Shaping a nanobody against a DUF6869 domain-containing protein

The starting design is a 121-residue nanobody modelled against a DUF6869 domain-containing protein from Xanthomonadaceae, with its CDR3 loop lying across the target's helices and loops.

Target sequence: MEDSIDIETWANAFIELHSIEQEIDTDHPLWWAVERTFHGLRRDDAEDLWDFVLFVLGRRPNENVLSCLAAGPLEDLIAYDGKYFIDRIELLVLHDPAFKHLLGGVWQNQTPSDIWSRVEQCRGAAW

Starting nanobody: AVQLQASGGGFVQPGGSLRLSCAASGFTLIYFNIGWFRQAPGKEREFVSSIKIMLGGTNYADSVKGRFTISRDNSKNTVYLQMNSLRAEDTATYYCAKSYRPFFRGPYSYWGQGTQVTVSS

Predicted starting complex, target first:
Amino acid sequence: MEDSIDIETWANAFIELHSIEQEIDTDHPLWWAVERTFHGLRRDDAEDLWDFVLFVLGRRPNENVLSCLAAGPLEDLIAYDGKYFIDRIELLVLHDPAFKHLLGGVWQNQTPSDIWSRVEQCRGAAW
Amino acid sequence: AVQLQASGGGFVQPGGSLRLSCAASGFTLIYFNIGWFRQAPGKEREFVSSIKIMLGGTNYADSVKGRFTISRDNSKNTVYLQMNSLRAEDTATYYCAKSYRPFFRGPYSYWGQGTQVTVSS
Repeated sequence: MEDSIDIETWANAFIELHSIEQEIDTDHPLWWAVERTFHGLRRDDAEDLWDFVLFVLGRRPNENVLSCLAAGPLEDLIAYDGKYFIDRIELLVLHDPAFKHLLGGVWQNQTPSDIWSRVEQCRGAAW
Repeated sequence: AVQLQASGGGFVQPGGSLRLSCAASGFTLIYFNIGWFRQAPGKEREFVSSIKIMLGGTNYADSVKGRFTISRDNSKNTVYLQMNSLRAEDTATYYCAKSYRPFFRGPYSYWGQGTQVTVSS
């Protein structure tokens, strides 16, 4: 896995990988993008993962990609690092309808209840 | 070959408990979500619970919240469903399955034969 891969290359690989509803596993040529995304959930890379989420969203990808973006990296950022991002989330929702929609795909999982209640109050309809 | 096999079902009285096991082989478990589903005769298969293996995030259907607990033991490549306070309506064949891809809740694949849970007085 190459942590130095720029966010645009990483985002494009994520979009390609998830654009079609298909079964994938570690033998996929773009699997490195899956691993890079899991690496970004570790403490030192959370800011890169946040920028990645916004970059992917900005490409206006299809619903398959949006579902993976919401249920994967965004949900995990909120669950693990929500206290560091919740202010930014609330602000972004006020100005970005696409982000507000994306939040509707996030489940609570282990997200602390105080953070989760703030997410619920600012997001769009759950989907 | 990818395989997921549910086991641990049986007969139990209302209010009783059972623990189901989902033994996984043939894939790198940590990247995927494992889900428990159930199907009673004449009904559609319904979601029960899921777990994100690497990070431990869990979800439950409203009908089982507070009574069922999903967990994992990565050293045994196994996911568990602890079912407490069982009711007659929990009677079903229980299946486990893995998500098609990382970061996605479904579709799920590699259903086994399931394990029968019967709750009767």

Numbering is sequential along each chain, and residues belong to the binder unless marked as the target's. In CDR3, P102 and F103 rest on a largely hydrophobic patch around target V34 and F38, while K98 and R105 form salt bridges with target E23 and E75, respectively. Y31 in CDR1 lies against target W31, and K52 in CDR2 pairs with target E75 and D76.

All structures and binding outcomes here are computed, and none has been tested experimentally. Each mutant is compared with the parent sequence, meaning the best design so far.

Problem: Is binding preserved in the R101→G + F103→P mutant?

Solution: No, it is predicted to be reduced. In the parent, R101 hydrogen-bonds to the backbone of target H18 and I20, and F103 fills the hydrophobic patch. The mutant cannot be placed reliably. Losing both large side chains plausibly leaves gaps, though their effects cannot be separated.

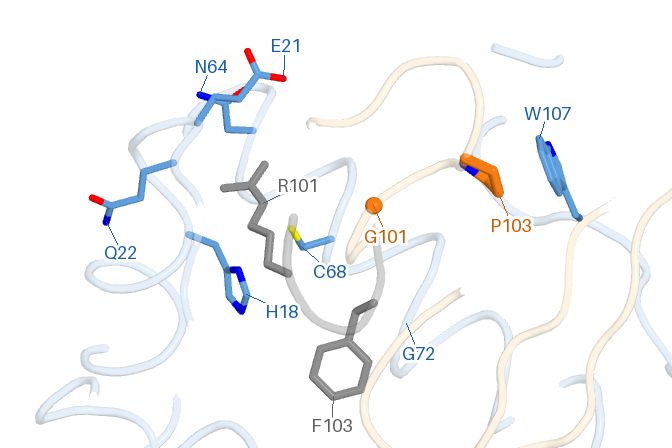
R101→G + F103→P overlaid on the parent's pose near target H18 and C68, with old side chains gray, new ones orange and target residues blue. Here and below, any dashes link polar atoms that lie close in one sampled model; the discussion ignores those that don't recur across predictions.

Problem: Does K98→R + R105→F reduce affinity for the target?

Solution: Yes, predicted affinity falls sharply. Both original residues pair with target glutamates, and the mutant's contacts are uncertain. Arginine keeps the charge at 98, whereas phenylalanine cannot form a salt bridge with target E75, making 105 the likelier but unproven cause.

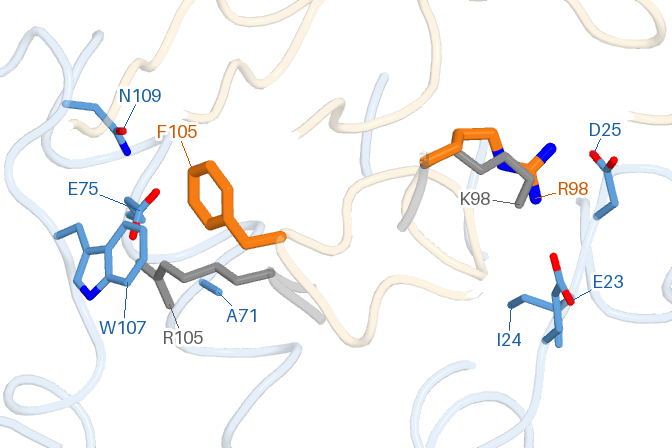
K98→R + R105→F overlaid on the parent's pose near target E23, E75 and W107.

Problem: Can the P107→N mutant out-bind the parent sequence?

Solution: Yes, it is predicted to. This CDR3 proline merely rests against target E21, whereas asparagine's amide hydrogen-bonds to it, which may suit this acidic loop better. F104 also gains contact with target E21, while R101 loses its bond to target H18. P107→N is carried forward.

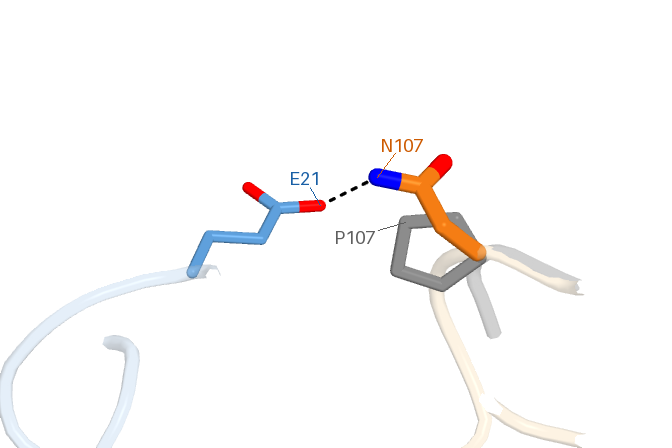
P107→N beside target E21.

Problem: How would binding shift if the binder took on R101→K?

Solution: It is expected to stay about the same, so the parent is retained. Arginine now bonds to the backbone of target I20 and Q22. Lysine keeps the former bond, still touches target I24 and adds contact with target H18, apparently an even trade.

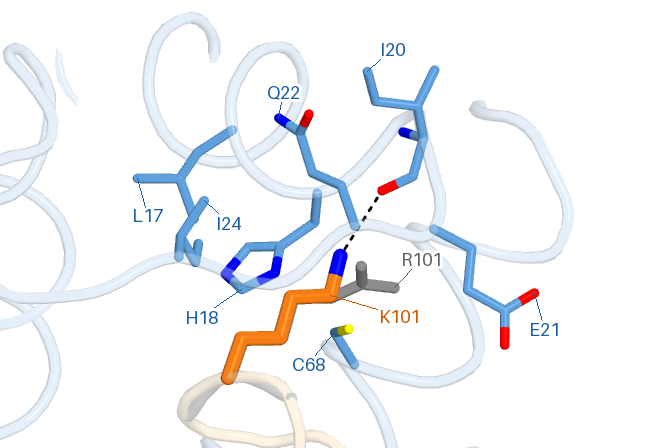
R101→K among target H18, I20, Q22 and I24.

Problem: True or false: the F103→D mutant would outperform the parent sequence.

Solution: False, it is predicted to underperform by a wide margin. The phenyl ring nestles among target F14, T37, F38, C68, G72 and P73. No dependable pose emerges with aspartate, whose small, charged side chain is probably costly to bury there.

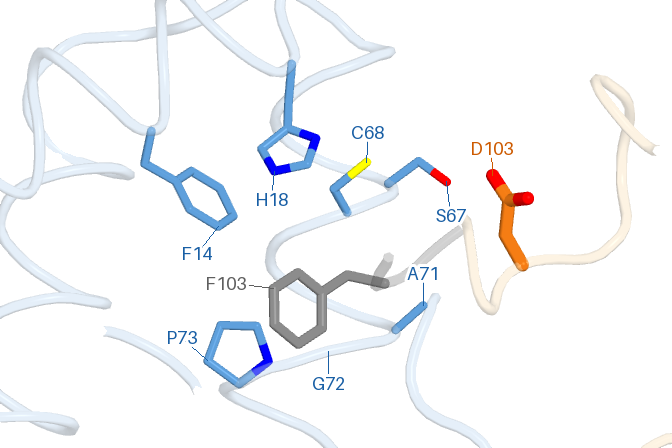
F103→D overlaid on the parent's pose near target F14, C68 and P73.

Problem: Does Y31→K help, hurt or make no difference?

Solution: It greatly hurts predicted binding. Tyrosine lies against target T26, W31 and F38 and hydrogen-bonds to target E35. Lysine keeps the aromatic neighbors and forms a salt bridge with that glutamate, but loses target T26, while F32 loses target D25. The charge pair seems a poor substitute for a broad ring.

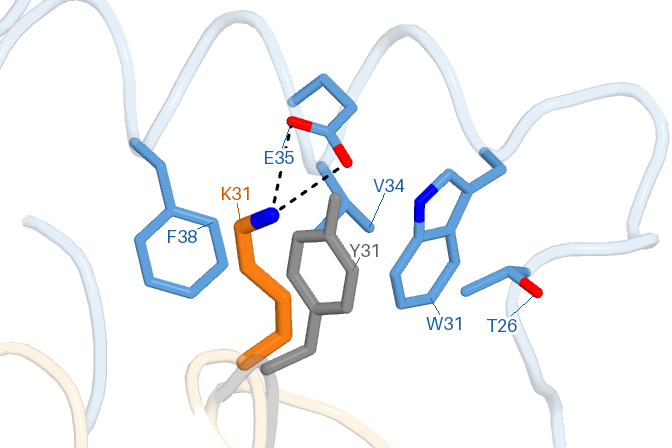
Y31→K among target T26, W31, E35 and F38.

Problem: Is binding preserved with P102→F + N107→R?

Solution: No, it is computed to be much reduced. The parent's proline fits against target I24, W31, V34 and F38, and its asparagine bonds to target E21. The mutant's placement is unresolved. Either bulkier residue might crowd the interface, and losing proline might loosen the loop.

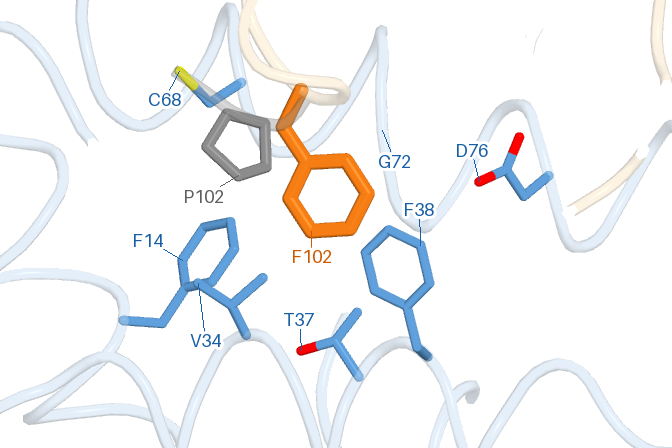
P102→F near target V34, T37 and F38.

Problem: Does N59→V + F103→S reduce affinity?

Solution: Yes, modelled affinity drops steeply. In the parent, N59 in CDR2 touches target W107 and F103 occupies the hydrophobic patch. The new contacts cannot be trusted. Serine is probably too small and polar to replace the ring, although valine may contribute to the loss.

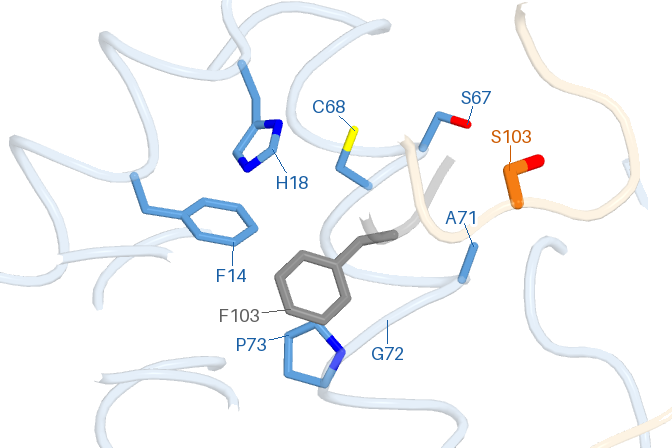
F103→S overlaid on the parent's pose near target F14, C68 and P73.

Problem: Can the R105→E mutant out-bind the parent sequence?

Solution: No, it is predicted to fall far short. Besides pairing with target E75, arginine lies along target A71 and W107 and bonds to the backbone of target G105. The mutant finds no convincing orientation, plausibly because glutamate turns the charge attraction into repulsion.

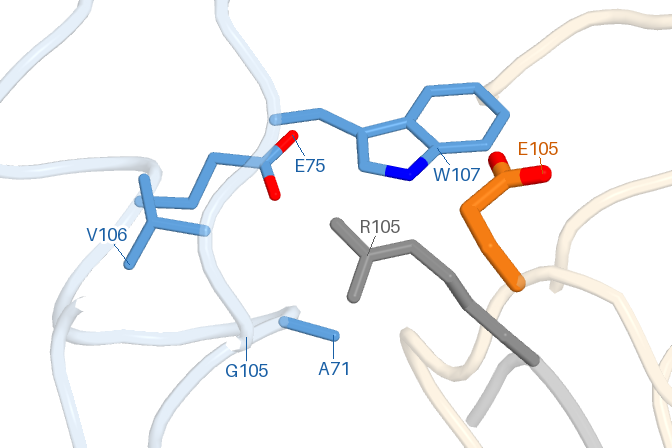
R105→E near target A71, E75 and W107.

Problem: How would binding shift with P102→S?

Solution: It is expected to weaken greatly. Proline offers a rigid, nonpolar ring to target W31, V34 and F38, and where serine would sit is unclear. A flexible, polar residue probably sacrifices both that fit and the loop's shape.

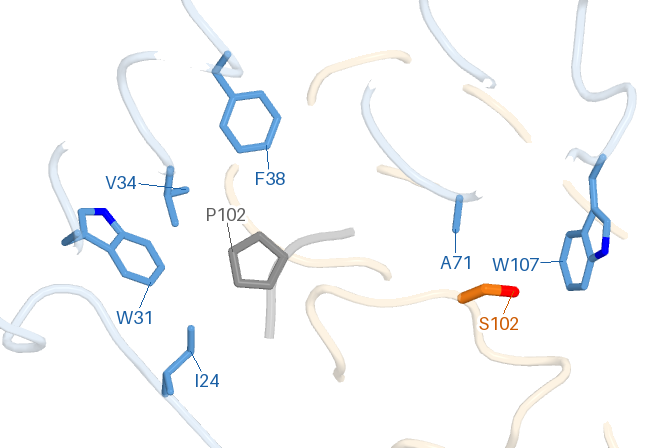
P102→S overlaid on the parent's pose near target I24, W31, V34 and F38.

Problem: True or false: Y100→L + R101→S would outperform the parent sequence.

Solution: True, it is predicted to bind better. Leucine keeps tyrosine's contact with target E23 and its backbone hydrogen bond to target I24. Serine still touches target I24 but gives up arginine's bonds to the target backbone. Elsewhere, N59 gains a hydrogen bond to target N109, Y110 replaces S109 in bonding to target E23, and P102 loses target I24. Smaller side chains may let CDR3 settle better, but neither substitution can be credited alone. Both are carried forward.

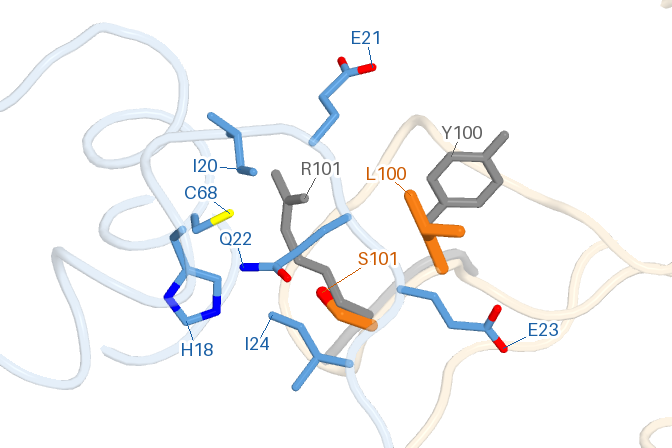
Y100→L + R101→S beside target Q22, E23 and I24.

Problem: Is I30→R + I53→A helpful, harmful or neutral?

Solution: It helps predicted binding. Neither isoleucine, in CDR1 and CDR2 respectively, touches the target steadily. Nor does the new arginine, and alanine only grazes target F38. F103 gains contact with target H18, while Y31 loses its hydrogen bond to target E35. These contacts do not clearly explain the gain. Both substitutions join the parent sequence.

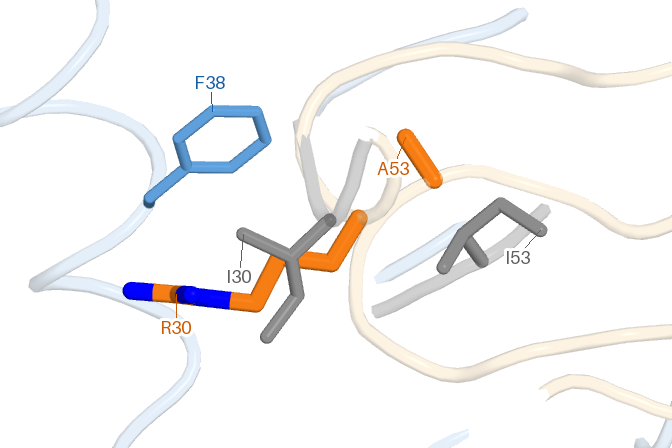
I30→R + I53→A with target F38.

Problem: Is binding preserved in the P102→W + F104→G mutant?

Solution: No, a large reduction is predicted. Tryptophan keeps proline's contacts with target V34 and F38 but trades target W31 for T37. Glycine loses phenylalanine's hold on target E21 and C68. F103 also parts from target T37 and F38, and N59 from target W107. Tryptophan may displace its neighbor while glycine slackens the loop.

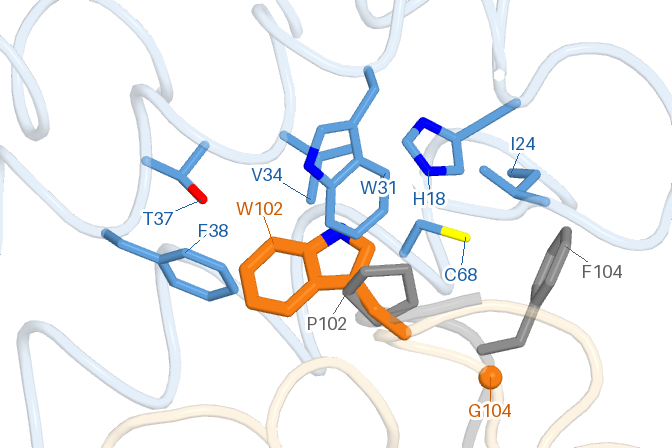
P102→W + F104→G near target V34, T37, F38 and C68.

Problem: Does F103→P alone reduce affinity?

Solution: Yes, computed affinity decreases greatly. Phenylalanine spans the patch from target F14 and F38 to P73, whereas proline reaches only target H18 and C68. Being nonpolar is apparently insufficient without the ring's reach, and proline may also distort the backbone.

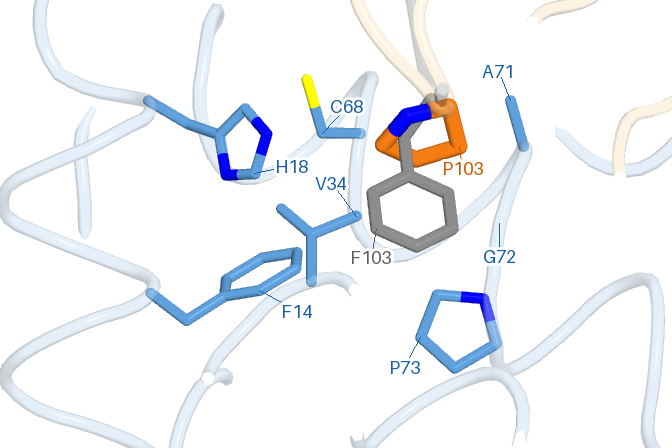
F103→P among target F14, H18, C68 and P73.

Problem: Can R105→V + Y110→N out-bind the parent sequence?

Solution: No, it is predicted to fall short. Valine keeps contact with target A71 but loses arginine's links to target E75, G105 and W107. Asparagine only brushes target E23, which Y110 in CDR3 both leaned on and bonded to. L55 gains a backbone hydrogen bond to target Y80, but N59 loses target W107 and F103 loses target H18. Weaker engagement of the target's glutamates is a plausible cause.

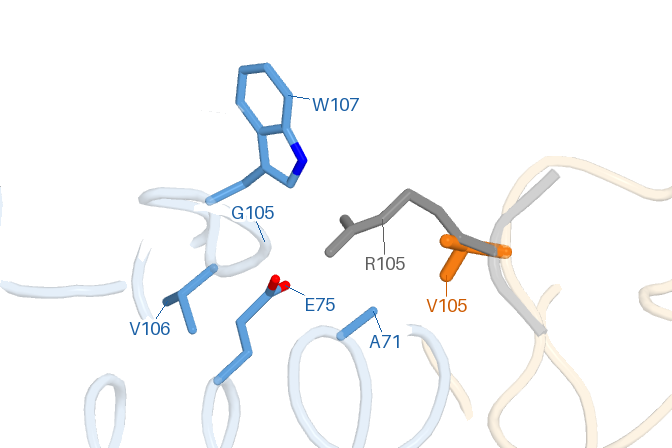
R105→V near target A71, E75 and W107.

The best design overall carries I30→R + I53→A + Y100→L + R101→S + P107→N. It is predicted to bind far better than the starting design, with moderate confidence in its modelled interface.

Final nanobody: AVQLQASGGGFVQPGGSLRLSCAASGFTLRYFNIGWFRQAPGKEREFVSSIKAMLGGTNYADSVKGRFTISRDNSKNTVYLQMNSLRAEDTATYYCAKSLSPFFRGNYSYWGQGTQVTVSS

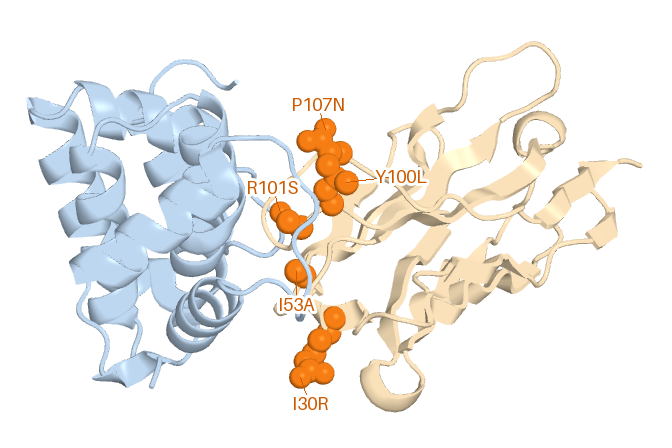
The whole final complex, with the target pale blue, the binder pale orange and side chains that differ from the start as orange spheres.

For this target, the predictions favor a hydrophobic center surrounded by partners for acidic residues. The center is best served by a compact, rigid proline at 102, a large aromatic ring at 103 and tyrosine at 31. Around it, the models favor arginine at 105 facing target E75 and asparagine at 107 bonding to target E21. K52, K98, F104 and Y110 also make contacts, though none is tested alone.

Positions 100 and 101 accept smaller side chains, with leucine and serine favored as a pair, as are R30 and A53. The predictions argue against small or polar residues at 102 and 103, an acid at 105 and lysine at 31. Extra bulk at 102 and nonpolar residues at 105 also look unfavorable, although that evidence comes only from combined substitutions.